The target is acyl carrier protein.

Target sequence: MNEAEILERIRAIFKENFAIEPERVTPDAHLFEDLDLDSIDAVDLAIKLQEMTGRRIKPEEFKSVRTVGDVIGAVESLLAAQG

Starting minibinder sequence: PSRRKRELEREYRELMREIDGFLQSFRDRYLGIGFFPRYRRARRRGEKVPELDRIAARFHKTRDWFMRNLNELLEEIAAA

The predicted pose of the binder on its target:
Amino acid sequence: MNEAEILERIRAIFKENFAIEPERVTPDAHLFEDLDLDSIDAVDLAIKLQEMTGRRIKPEEFKSVRTVGDVIGAVESLLAAQG
Amino acid sequence: PSRRKRELEREYRELMREIDGFLQSFRDRYLGIGFFPRYRRARRRGEKVPELDRIAARFHKTRDWFMRNLNELLEEIAAA
């Protein structure tokens, strides 16, 4: 799965679960500052990403995640660990 | 690494395990009652839902405590 495919899946999650339009979900967008998520939304997002990847997400993998680009990177790392 | 730094790194790993356990317990307890979509909807609409507000307040208080402790440990590790 390449970066563009991961971004499209993330955009679907954000649209369906957070009511955030895909055009706002760019790699540079900050999760909390730009997209108005909070700590509880972050937990819900982690659940959705675990469903997408089949992998459990640990707190240390999210401690430095600030942007959608960081989320893409985390997903890439989880998928690489599978293979 | 010094004895002090090794002790702090051990405390950091223990705290990370506690955070993980908290998040997993939170997820397990509240997924079945549809908490996440209900919470998000209520927040977006500015609606007061006492049950959801209490759950959210408890979560934020616990998370704030974890974040303060994590930041303090990271500062001590950096100084050691």

All structures and outcomes here are computed rather than measured, and each effect comes from comparing predicted interfaces.

The first step makes the replacement R63T in helix 3 of the binder. The starting design, which serves as the template, has no reliable placement on the target, so Arg63 has no known partners. How does the variant compare with the template in predicted affinity?

It falls short. Thr63 is shorter, uncharged and generally less suited to a helix than arginine, but the variant's placement is also uncertain, so no contact explains the decline. Arg63 stays.

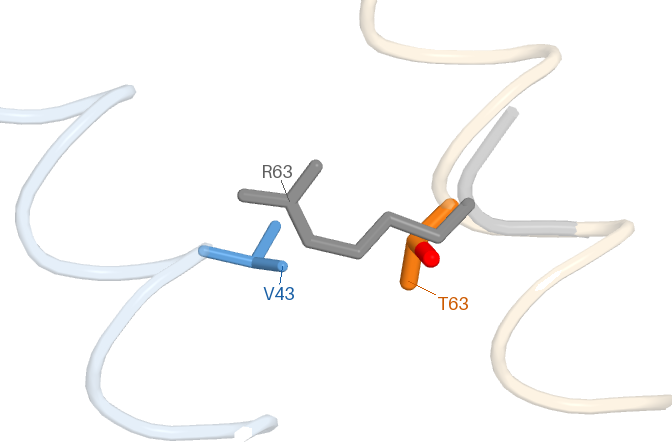
R63T near the target's Val43, with the old binder laid onto the new pose; the old side chain is gray, the new one orange and the target's residues blue. Here and below, any dashes link polar atoms that lie close in one sampled model; a bond that most other predictions lack is treated as absent in the text.

A56L puts a larger hydrophobic side chain in place of the binder's Ala56, a helix 3 residue whose contacts are unknown. Should we expect the binder to improve?

No, expect a decline. Both alanine and leucine suit a helix, and without a dependable model of the complex the cause remains open. The template keeps Ala56.

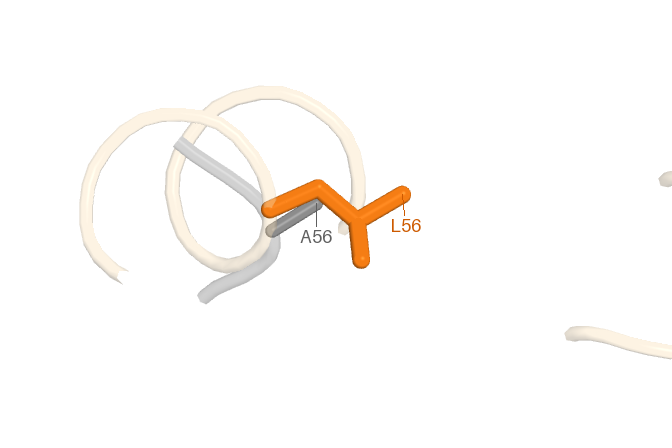
A56L, with the old binder laid onto the new pose and no target residue near enough to draw.

In helix 1 of the binder, L23W exchanges Leu23, which has no assignable partner, for tryptophan. Does this bring about stronger predicted binding?

No, binding is predicted to weaken. The variant finds no settled position on the target. The bulky ring may be hard to accommodate, though no contacts support that guess. Leu23 is retained.

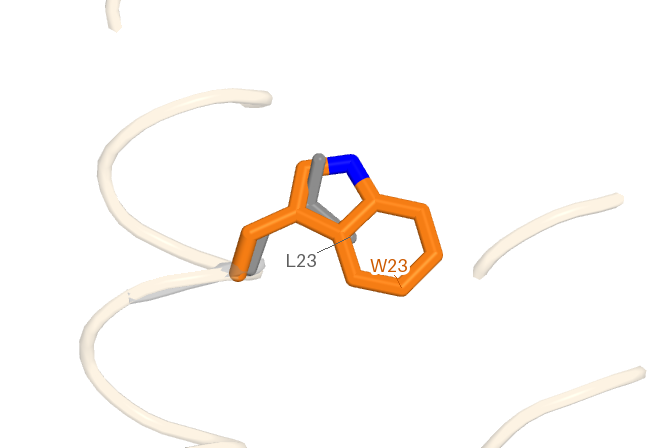
L23W, with the old binder overlaid on the new pose and no target residue within drawing range.

H60E places a negative charge in helix 3 of the binder, where the contacts of His60 are unresolved. Will the target be bound less tightly in the prediction?

Yes, less tightly. Glu60 cannot be placed against the target either. An added carboxylate might be unwelcome near this acidic protein, but that is an inference from general chemistry alone. His60 stays.

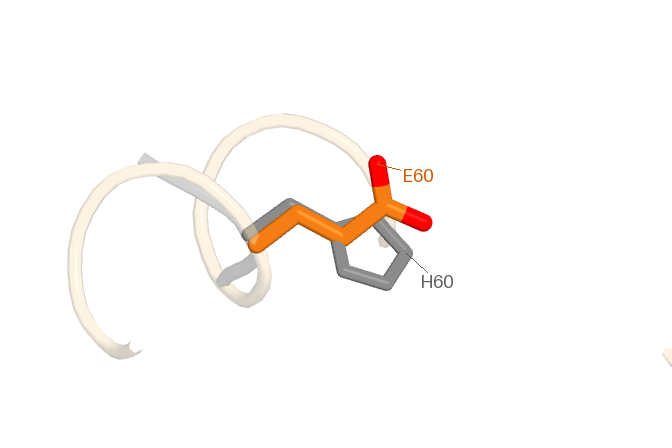
H60E, with the old binder laid onto the new pose and no target residue close enough to show.

D20E lengthens the binder's Asp20, in helix 1, while keeping its charge. What Asp20 touches in this template is uncertain. True or false: the replacement boosts predicted affinity.

False; predicted affinity goes down. Even this conservative change carries a cost, and the modelled complex is too uncertain to show why. The template keeps Asp20.

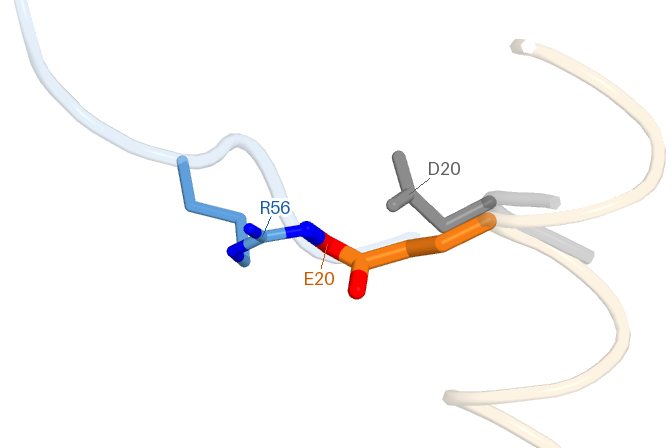
D20E near the target's Arg56, with the old binder laid onto the new pose.

A56Q returns to the binder's Ala56, still without known partners, and gives it a polar amide side chain. How does this variant's computed affinity compare with the template's?

It is lower, and again no trustworthy contacts emerge. Hydrophobic leucine and polar glutamine both trail alanine, which may mean that small size matters more than polarity here. Ala56 remains.

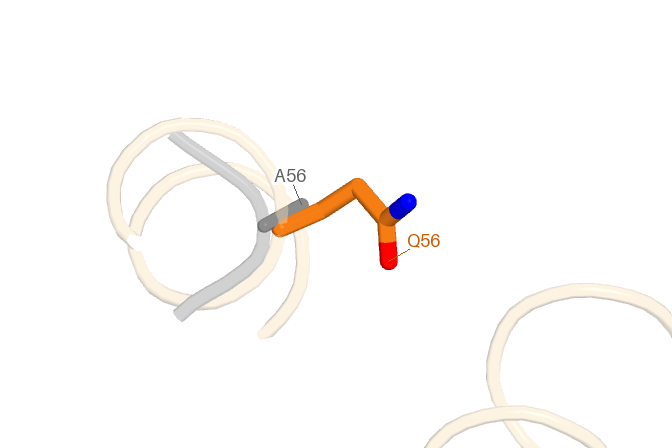
A56Q, with the old binder overlaid on the new pose and no target residue near enough to draw.

R63L makes the binder's position 63 hydrophobic, removing an arginine whose contacts are still undefined. If we introduce it, should we expect an improvement?

No, a decline is expected, and the variant has no reliable placement. Leucine is a good helix former, so poor helix formation is unlikely to explain both this result and that of threonine. The charge or reach of arginine may be what both lack. Arg63 is kept.

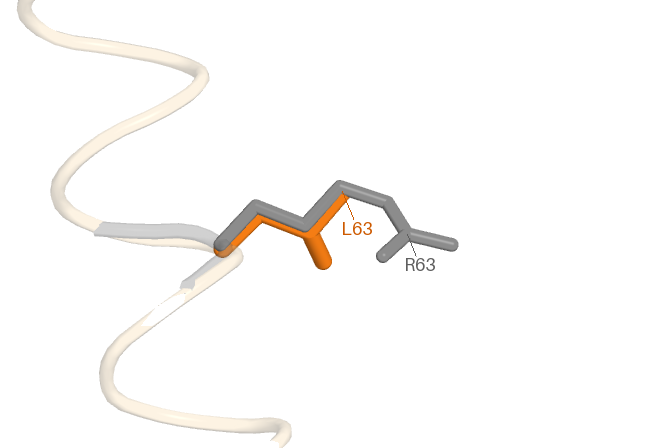
R63L, with the old binder laid onto the new pose and no target residue within drawing range.

In helix 2 of the binder, Y39E trades the aromatic ring of Tyr39, whose partners cannot be identified in this template, for a carboxylate. Does stronger modelled binding result?

No, modelled binding weakens. Either the lost ring or the added charge could be responsible, and with the binder's position unresolved the two cannot be separated. Tyr39 stays.

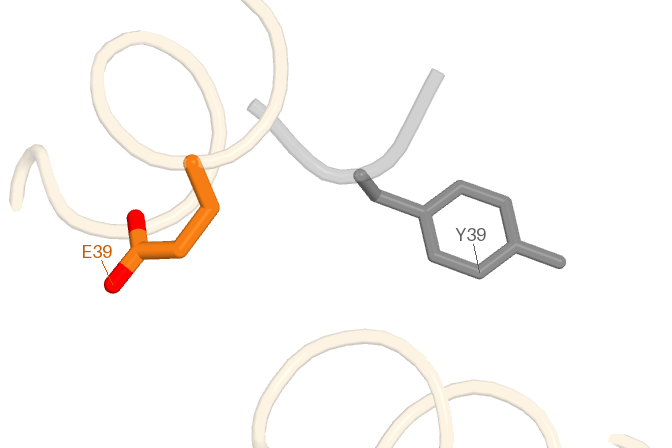
Y39E, with the old binder overlaid on the new pose and no target residue close enough to show.

L74E puts a carboxylate toward the end of the binder's helix 3, in place of Leu74, which has no assignable contacts. Is the target predicted to be bound less tightly?

No, the prediction is for far tighter binding. The binder now takes a well-defined position, in which Glu74 forms a salt bridge with the target's Lys63. Leucine cannot offer this pairing of opposite charges, which probably helps to anchor helix 3. The L74E variant becomes the template.

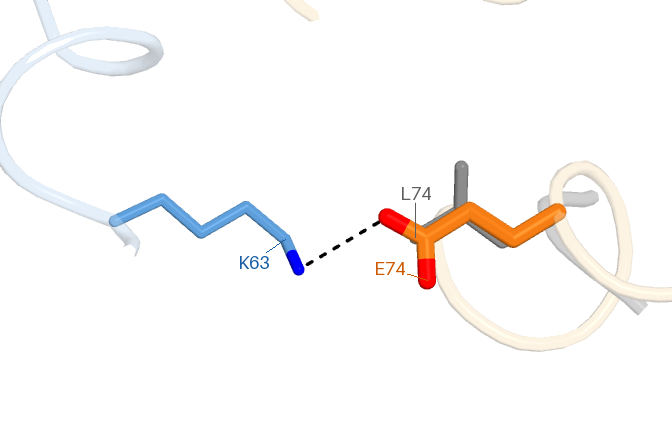
L74E beside the target's Lys63.

The binder's Met67, also in helix 3, rests against the same target residue, Lys63. M67Q substitutes a polar side chain of similar length. True or false: this raises the expected affinity.

False; expected affinity drops sharply, and the variant can no longer be placed reliably. Methionine probably covers the hydrocarbon part of the lysine side chain, a job for which an amide is poorly suited. The template keeps Met67.

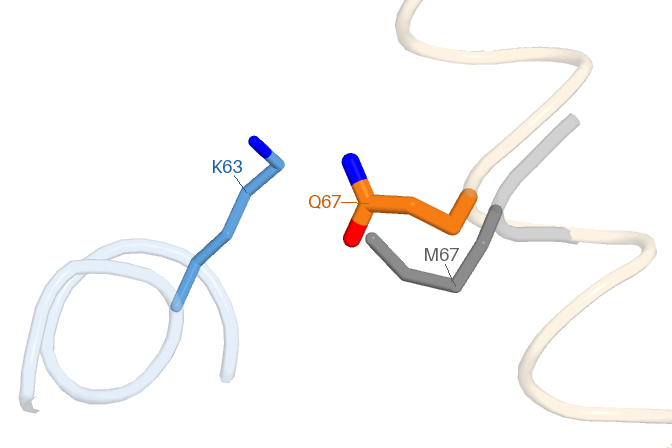
M67Q near the target's Lys63, with the variant laid onto the earlier design's pose.

R27I changes the binder's Arg27, in helix 1, which lies against the target's Val43 and Ile47 and close to its Arg56. How does the variant compare with the template in predicted affinity?

It outperforms the template by a wide margin. Ile27 still touches Val43 and Ile47, but brings no positive charge near Arg56. The likely benefit is relief of repulsion together with a better match to a hydrophobic patch. R27I joins L74E in the template.

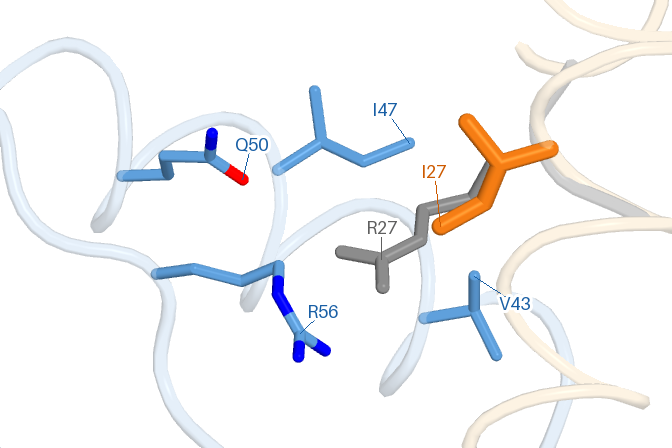
R27I with the target's Val43, Ile47, Gln50 and Arg56.

In helix 2, the binder's Arg43 forms salt bridges with the target's Asp36, Asp38 and Asp41, hydrogen bonds to the backbone of Asp36 and leans on Asp38. R43N substitutes a shorter, neutral side chain. Should we expect the binder to improve?

No, expect a large decline. Asn43 only grazes Asp38, and the salt bridges and backbone hydrogen bond are gone. Over in helix 1, the binder's Ile19 also loses contact with the target's Pro59, as does Leu31 with the target's Ile47. A long, positive side chain in this acidic cluster thus appears to steady the whole interface. Arg43 is retained.

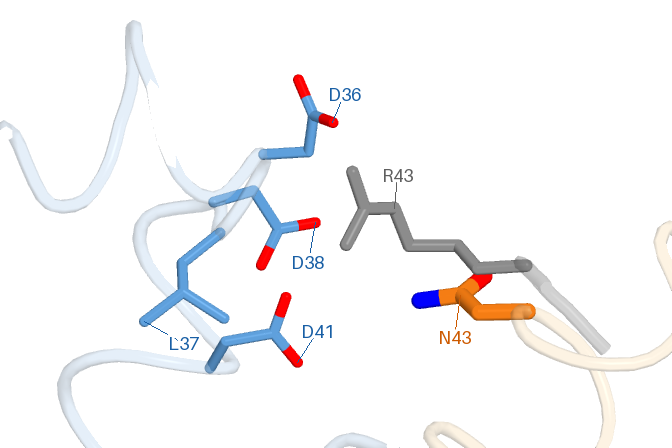
R43N with the target's Asp36, Leu37, Asp38 and Asp41.

I19F introduces an aromatic ring in helix 1, where the binder's Ile19 touches the target's Pro59. Does it bring about stronger predicted binding than the template's?

Yes, stronger binding is predicted. Phe19 keeps the contact with Pro59 and also reaches the target's Phe62. Elsewhere, the binder's Leu23 now meets Phe62, and its Asn71 gains a hydrogen bond to the target's Lys63. The larger side chain seems to fill space that isoleucine leaves open and to seat the binder more snugly. I19F is carried forward with R27I and L74E.

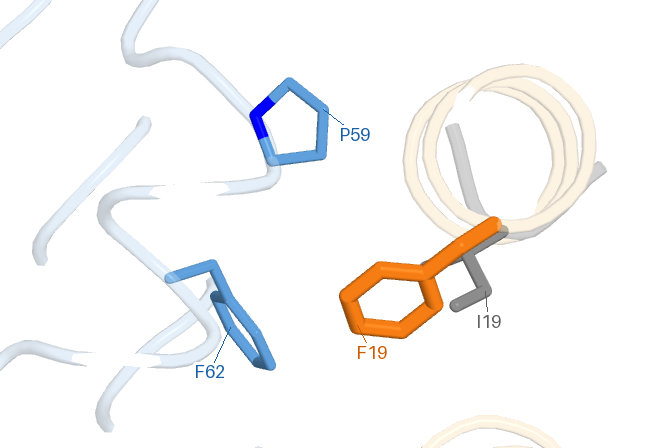
I19F beside the target's Pro59 and Phe62.

In the present template, the binder's His60 sits against the target's Ile40. H60Y gives it a larger ring bearing a hydroxyl group. Will the target be bound less tightly in the prediction?

No, about equally tightly. Tyr60 touches both Ser39 and Ile40 of the target and hydrogen bonds to the backbone of Ser39. The added contacts bring no clear gain, perhaps because the new hydrogen bond merely replaces bonding to water. His60 stays in the template.

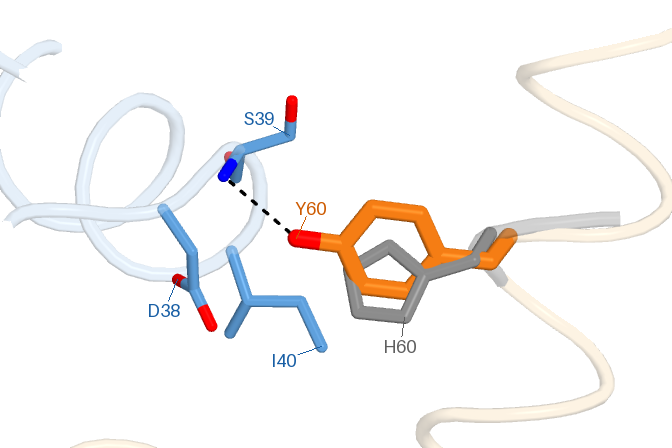
H60Y with the target's Asp38, Ser39 and Ile40.

H60M replaces the same histidine, next to the target's Ile40, with a flexible hydrophobic side chain. True or false: this boosts computed affinity.

False; computed affinity stays about level. Met60 lies against the target's Asp38 instead, and the binder's Arg63 loses its hydrogen bond to the target's Ser39. Histidine, tyrosine and methionine fare alike despite different contacts, which suggests a tolerant position. The earlier decline with glutamate, on a different template, could reflect the nearby negative charge of Asp38. The template is unchanged.

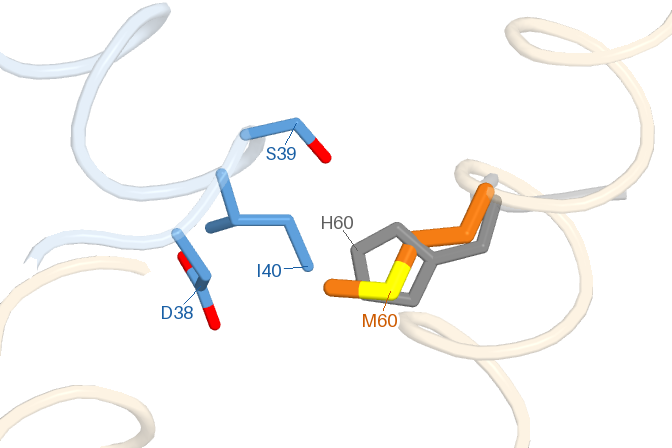
H60M with the target's Asp38, Ser39 and Ile40.

The binder's Asp20 now forms a salt bridge with the target's Arg56 and touches its Pro59. D20R lengthens this side chain and reverses its charge. How does the variant's predicted affinity compare with the template's?

It falls far short. Arg20 still touches Pro59, but it puts a positive charge beside Arg56, and the binder's Gln24 loses its contact with that residue. Turning attraction into repulsion is the likely cause. Glutamate also did worse here in the starting design, so length may matter as well as charge. Asp20 is kept.

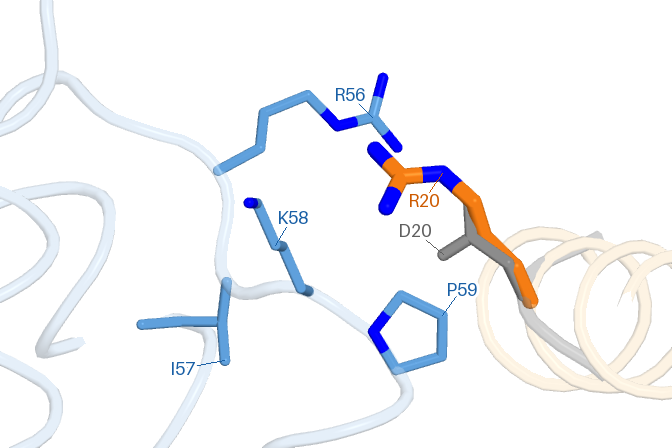
D20R with the target's Arg56, Ile57, Lys58 and Pro59.

The best design overall is I19F/R27I/L74E, which has a confidently modelled interface and is predicted to bind far better than the start.

Its sequence: PSRRKRELEREYRELMREFDGFLQSFIDRYLGIGFFPRYRRARRRGEKVPELDRIAARFHKTRDWFMRNLNELEEEIAAA

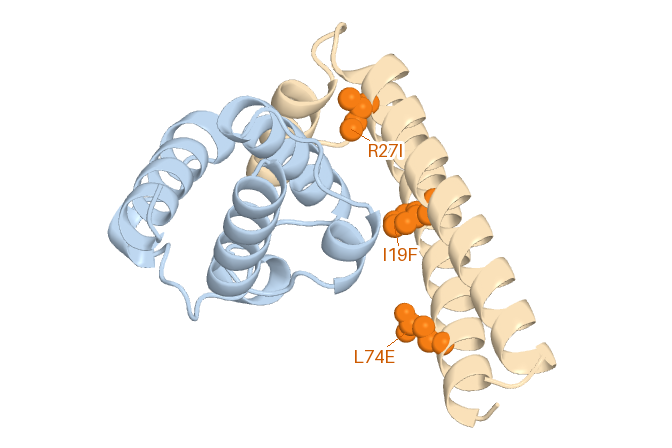
The whole final complex, with the target pale blue, the binder pale orange and the side chains changed by I19F/R27I/L74E as orange spheres.

The predictions favor a binder that matches this target's charges locally. The target's Asp36, Asp38 and Asp41 call for a long, positive side chain at binder position 43. In the model, the binder's Arg40 also pairs with Asp41, and its Tyr39 hydrogen bonds to Asp38. The target's basic residues call for acids: aspartate at binder position 20 for Arg56, and glutamate at 74 for Lys63.

Between these charged sites, the predictions favor hydrophobic side chains: Ile27 against the target's Val43 and Ile47, Phe19 against its Pro59 and Phe62, and Met67 along its Lys63. The binder's Phe35, Phe36 and Phe59 gather around the target's Ile40, although no step tests them. Binder position 60 accepts histidine, tyrosine or methionine. Leu23, Ala56 and Arg63 are preferred to the alternatives tried, but those comparisons lack a reliable structure.

What the predictions discourage most is a positive charge beside the target's Arg56, a short neutral residue facing its aspartate cluster, and a polar amide in place of the binder's Met67.